The target is a bacterial protein containing a NIPSNAP domain, and the chain shown may be only one domain of the full protein. Its binding site combines a helical surface with neighbouring β-strands, presenting both polar and hydrophobic side chains.

Target sequence: MIIERLTFHVKYGQGDALLGVIREFSKKFASELTGSNNGFRVCTDQTGPMFTVTWDTEFPNLKTWADFEEKSQSVFAREDWQAWFAKMQPLVERGERQLLSVVDM

The binder is a nanobody of 116 residues, with three variable loops, CDR1 to CDR3, supported by a framework.

Starting nanobody sequence: EVQLVESGGGLVQAGGSLRLSCAASGSTFSRYPAGWYRQAPGKQRVVVASITSKGETNYSNSVKGRFTISRDNAKNTVYLQMNSLKPEDTAVYYCWLLESLVDFYWGQGTQVTVSS

Predicted structure:
Amino acid sequence: MIIERLTFHVKYGQGDALLGVIREFSKKFASELTGSNNGFRVCTDQTGPMFTVTWDTEFPNLKTWADFEEKSQSVFAREDWQAWFAKMQPLVERGERQLLSVVDM
Amino acid sequence: EVQLVESGGGLVQAGGSLRLSCAASGSTFSRYPAGWYRQAPGKQRVVVASITSKGETNYSNSVKGRFTISRDNAKNTVYLQMNSLKPEDTAVYYCWLLESLVDFYWGQGTQVTVSS
């Protein structure tokens, strides 16, 4: 199993606004981007730096992740998605992406 | 480090044409969607056009039929051909490259001014 983790370092005081924008994404785009086999989870940091949000998306394997990256470009090219992204981007100071392999213990 | 450099802006009469270019460096450009947005003085930025790595294009209704986006992956360049220009097309035009939701890049912009 592969996890793509996006970490958002959110501008001071904009955490709730970012979560609202992510909920809008979930309503408008998630079903056409993620199948029933893809899960995602959004978390805020309880103990570390304030205004940190993680967005994890699970994939069965690296090939499925690569297929998702390619397929998603058609959605990201659309005007409706770009309008959503324009709301999200100003709320974020910076971010990182990790591609993680899940280890069975 | 990803860098985008726009060029080709200028002053043009209404009904005229301009071709904008955007050169990318520091990225595997050919793998990612790119596009253009514009911002007029005192207004919010708006999306103009976008193109996927496979060449699928999208246009805002205000430019559809007049503007054409294209890319040359060998040169790491995206273009915007702007025809039948109108005064309302006056703005700073920015190219963008989207590597992920957290890796979004844009250039310094190029001014386009359309006189009536």

Residues are numbered sequentially along each chain, with no antibody numbering scheme. All structures and binding effects here come from computation, not from experiment.

At the outset, the nanobody's CDR1 and CDR2 lie along the target's helical stretch from E70 to A77. CDR3 meets the target's aromatic residues F76, W81 and F85 and extends to the strands, while framework residues reach the target's Q82, A86 and Q89. Every mutation is in the nanobody, and each mutant is compared with the parent, the best design up to that point.

The mutation D103->W, in CDR3, lowers predicted affinity. The aspartate only grazes the target's R97, whereas tryptophan lies against it and forms a hydrogen bond to the backbone of the target's G95. Meanwhile, the binder's S100 loses contact with R97. The added contacts bring no net benefit, perhaps because a negative charge suits the surroundings of an arginine better than a bulky ring does.

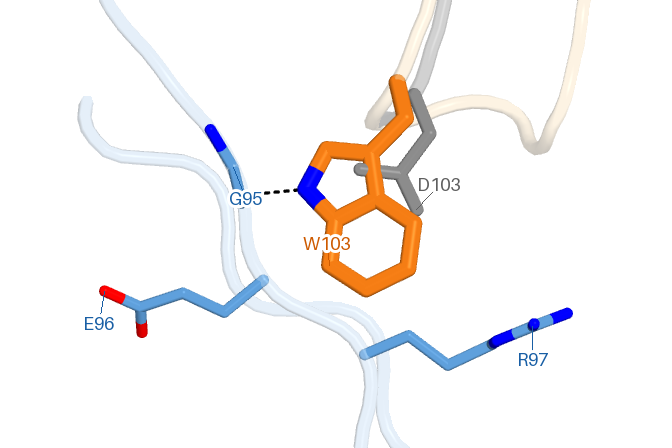
D103->W beside the target's G95, E96 and R97, with the old side chain gray, the new one orange and target residues blue. Dashes in these pictures mark polar contacts in a single prediction; the description keeps to bonds found in a majority of the models.

With F104->P, also in CDR3, predicted affinity falls. Phenylalanine rests against the target's F85 and Q89, but proline reaches only F85, and the binder's framework residue R45 loses its hydrogen bond to Q89. Weaker engagement of this glutamine is a plausible cost, and proline may also constrain the loop's backbone.

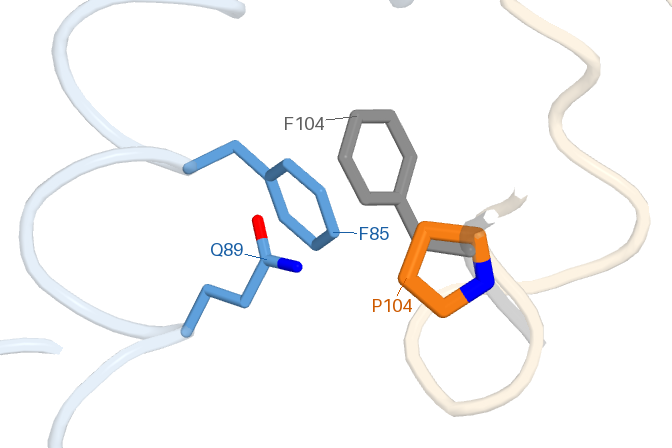
F104->P with the target's F85 and Q89.

Y32->R, in CDR1, brings a sharp fall in predicted affinity. The tyrosine makes only marginal contact with the target's Q73 and R97. The mutant has no reliably modelled binding arrangement, so there are no new contacts to interpret. Repulsion between the introduced arginine and R97 is conceivable, but remains a guess.

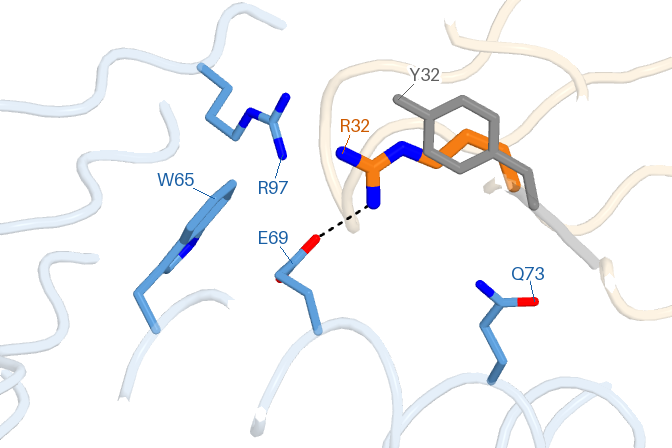
Y32->R near the target's W65, E69, Q73 and R97.

Predicted affinity rises with P33->L + L98->F. In CDR1, proline touches only the target's Q73, while the longer leucine also covers F76 and A77. In CDR3, phenylalanine keeps the leucine's partners, the target's F76, W81 and F85, but offers them a broader, aromatic surface. The binder's E99 also gains a salt bridge to the target's R97, although S100 loses contact with that arginine. Fuller hydrophobic packing around F76 probably helps, but this mutant cannot apportion the credit. Both mutations are carried forward.

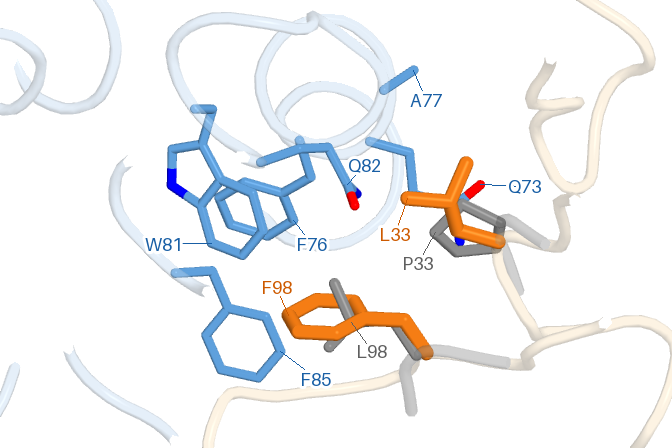
P33->L + L98->F with the target's Q73, F76, A77, W81, Q82 and F85.

For Y32->Q, predicted affinity rises, and the mutant becomes the parent. Glutamine, like the tyrosine it replaces in CDR1, scarcely reaches the target's Q73. Elsewhere, the binder's S100 regains contact with the target's R97, and its W106 leaves the target's Q89. The direct contacts do not explain the gain. A neutral side chain slimmer than tyrosine may let the neighbouring loops settle more favorably.

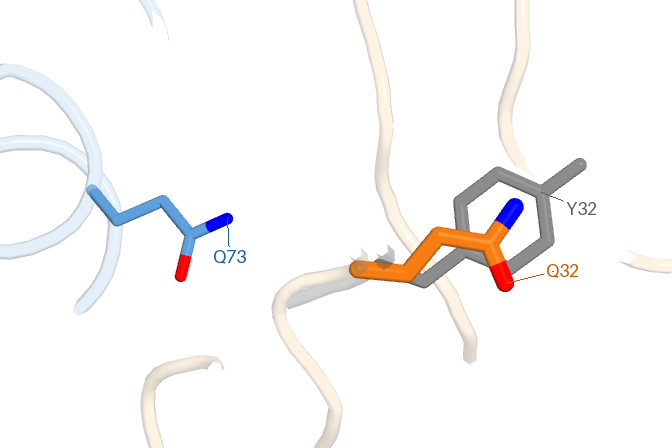
Y32->Q beside the target's Q73.

S53->A, in CDR2, leaves predicted affinity about the same, and the parent is retained. Serine hydrogen-bonds to the target's Q73 through both its backbone and its hydroxyl, while alanine preserves only the backbone bond. The hydroxyl therefore seems dispensable, as can happen when an interfacial hydrogen bond merely replaces one made to water.

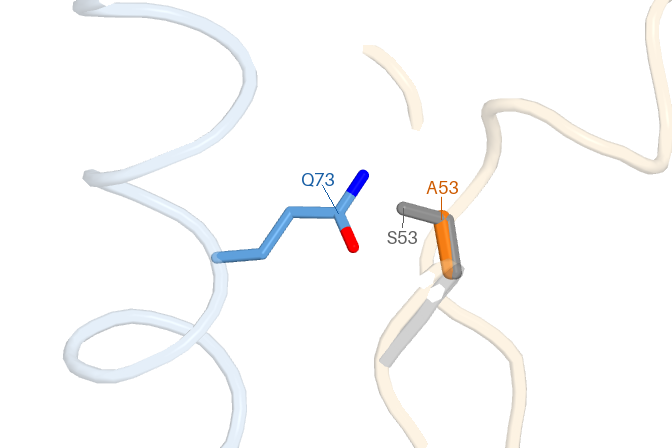
S53->A beside the target's Q73.

At the adjacent position, T52->N makes predicted affinity fall steeply. Threonine sits against the target's Q73, whereas asparagine contacts A77 instead. The disturbance spreads: the binder's R31 loses its backbone hydrogen bond to Q73, L33 loses contact with the same residue, and S50 loses its hydrogen bond to the backbone of A77. The compact, branched threonine appears to seat CDR1 and CDR2 on the helix in a way that the longer, more polar amide cannot.

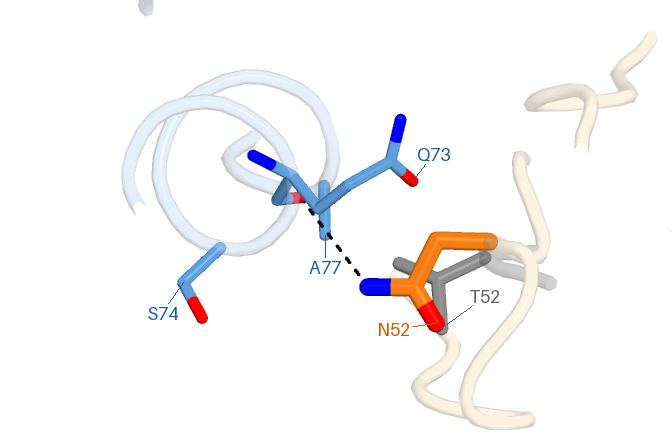
T52->N with the target's Q73, S74 and A77, the old binder superimposed on the new pose.

A large fall in predicted affinity follows N58->S + V102->K. In CDR2, serine keeps the asparagine's contact with the target's A77 and adds a hydrogen bond to its backbone. In CDR3, lysine stays beside the target's G95, E96 and R97 but gives up the valine's hydrophobic partners, the target's L6 and F8. Also lost are the salt bridge from the binder's E99 to R97 and the hydrogen bond from its E56 to the target's S74. Lysine is the likelier cause, since it abandons nonpolar packing and brings positive charge near an arginine, but neither mutation is tested alone.

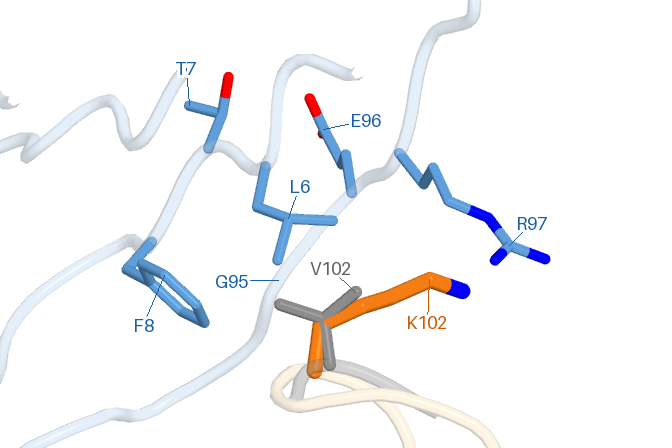
V102->K with the target's L6, T7, F8, G95, E96 and R97.

Q32->S + S100->E lowers predicted affinity markedly. Position 32 in CDR1 remains barely in reach of the target's Q73. In CDR3, glutamate keeps the serine's contact with the target's R97 and adds one with L6, but places its charge close to the target's E4 and E69. The binder's E99 loses its salt bridge, and E56 its hydrogen bond. Repulsion among acidic side chains is a reasonable explanation, despite the nearby arginine, though the mutation at position 32 may contribute.

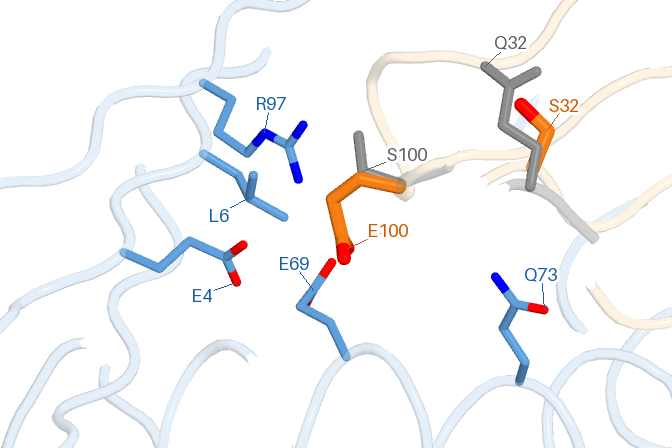
Q32->S + S100->E with the target's E4, L6, E69, Q73 and R97.

With F104->D, predicted affinity rises, and the mutation is kept. Aspartate preserves this CDR3 position's contact with the target's F85 and replaces the phenylalanine's nonpolar contact with Q89 by a hydrogen bond. The binder's W96 now reaches F85 too, while its L101 loses contact with the target's F8 and M88. Together with the proline mutant, this suggests that position 104 benefits from engaging Q89, and that a carboxylate suits the glutamine's amide better than a ring does.

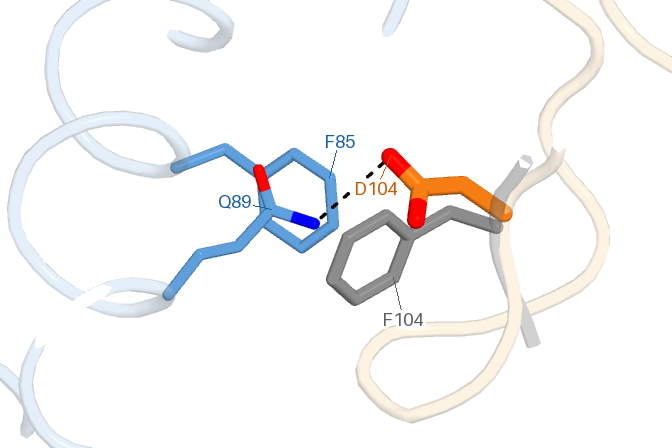
F104->D with the target's F85 and Q89.

Predicted affinity falls sharply for L33->S + Y59->R. In the parent, the CDR1 leucine spans the target's Q73, F76 and A77, while the CDR2 tyrosine only brushes the target's E79. No dependable model of the mutant complex emerges. A small, polar serine would be expected to leave the leucine's hydrophobic site underfilled, but its effect cannot be separated from that of the arginine.

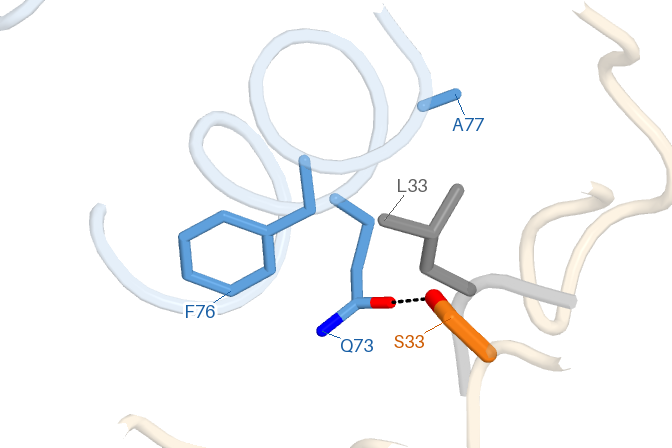
L33->S with the target's Q73, F76 and A77.

K54->Y + L101->M has little effect on predicted affinity, so the parent stays. In CDR2, tyrosine remains against the target's E70 but cannot form the lysine's salt bridge, and the binder's E56 loses its hydrogen bond to the target's S74. In CDR3, methionine retains the leucine's contacts with the target's L6, W55, W81 and W84, though not F85. This largely aromatic pocket seems to accept another flexible hydrophobic side chain, unless opposing effects of the two mutations cancel.

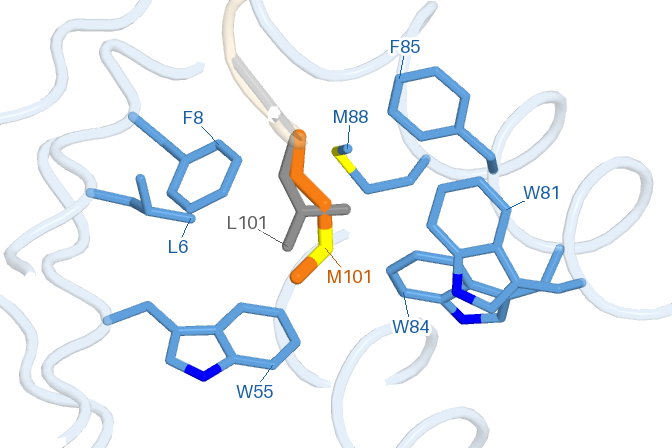
L101->M among the target's L6, F8, W55, W81, W84, F85 and M88.

After N58->Y, predicted affinity is essentially unchanged, and the mutation is not kept. Tyrosine preserves the asparagine's contact with the target's A77 and extends to R78 in the adjoining loop. This edge of CDR2 apparently has room for a large side chain but gains little from the extra surface.

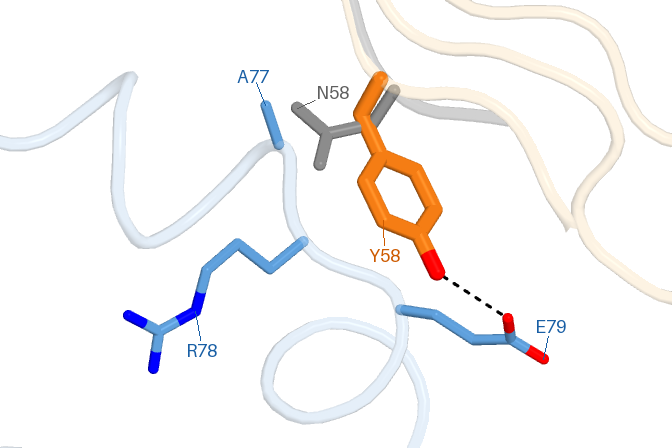
N58->Y with the target's A77, R78 and E79.

The reversion F98->L lowers predicted affinity. Both side chains contact the target's F76, W81 and F85, but with leucine in place, the binder's L101 loses contact with the target's W84 and F85. The larger ring probably fills this aromatic site better and supports the packing of the rest of CDR3. This single mutation shows that F98 is favored in its own right in the current parent, while leaving the separate contribution of L33 unresolved.

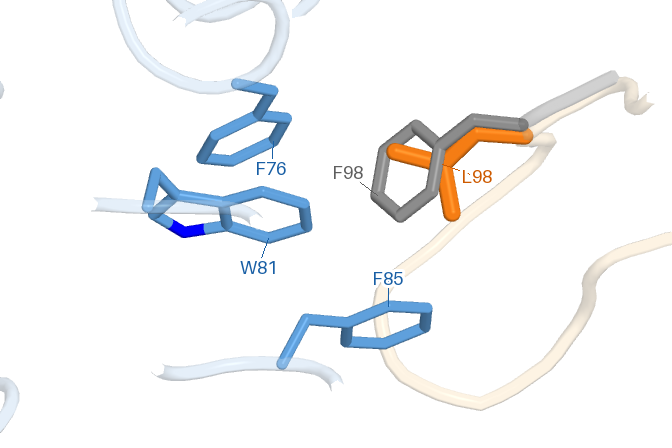
F98->L with the target's F76, W81 and F85.

K54->R holds predicted affinity roughly level, and the parent is retained. Arginine reproduces both the lysine's close contact and its salt bridge with the target's E70, so the two basic side chains appear interchangeable at this CDR2 position.

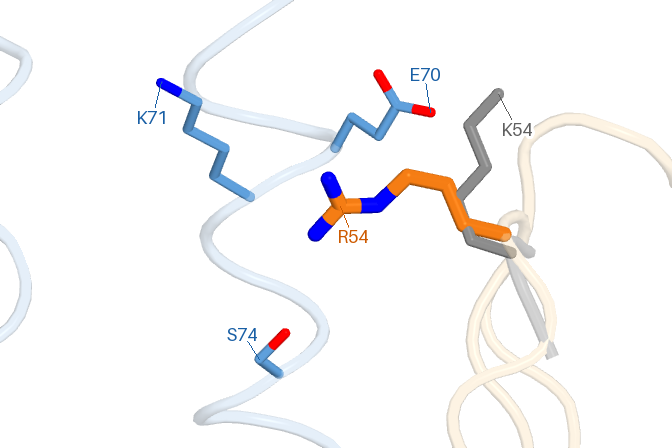
K54->R with the target's E70, K71 and S74.

With K54->F, predicted affinity also shows no appreciable change, and lysine stays. Phenylalanine lies against the target's E70 without any salt bridge. In line with the arginine and tyrosine mutants, this suggests that the charge pair offers little advantage over simple contact, perhaps because water competes for both charges.

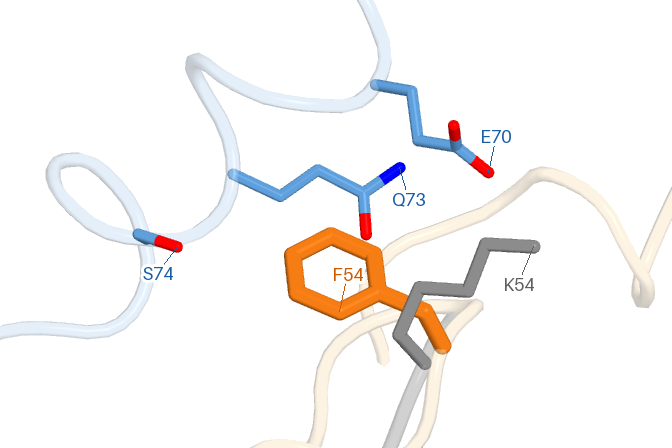
K54->F with the target's E70, Q73 and S74.

The best design overall carries Y32->Q + P33->L + L98->F + F104->D. Its predicted affinity is far higher than that of the starting nanobody, and its interface is modelled with confidence.

Final nanobody sequence: EVQLVESGGGLVQAGGSLRLSCAASGSTFSRQLAGWYRQAPGKQRVVVASITSKGETNYSNSVKGRFTISRDNAKNTVYLQMNSLKPEDTAVYYCWLFESLVDDYWGQGTQVTVSS

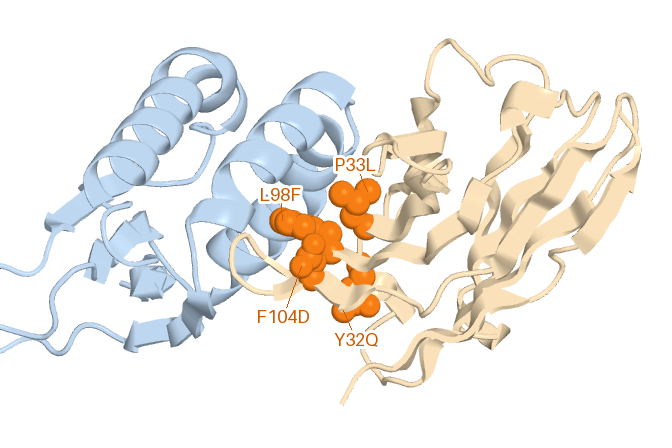
The final complex, with the target pale blue, the binder pale orange and the side chains that differ from the start shown as orange spheres.

The predictions favor a binder that fills this target's hydrophobic patches while preserving the polar contacts around them. Phenylalanine at binder position 98 suits the target's F76, W81 and F85, with leucine at 33 covering the adjacent helix surface. Leucine or possibly methionine at binder position 101 occupies the pocket by the target's W55, W81 and W84, and valine at 102 meets the target's L6 and F8. Threonine at binder position 52 appears to maintain the hydrogen bonds to the target's Q73 and A77. Aspartate at 104 suits the target's Q89, the binder's E99 pairs with the target's R97, and neutral glutamine is preferred at 32. Binder positions 53, 54 and 58 tolerate the single mutations tried, without gain.

The predictions argue against arginine at binder position 32, asparagine at 52, tryptophan at 103 and proline at 104. Less certainly, because the evidence comes from paired mutations, they also disfavor a small polar residue at binder position 33, lysine at 102, and glutamate at 100, where its charge approaches the target's E4 and E69.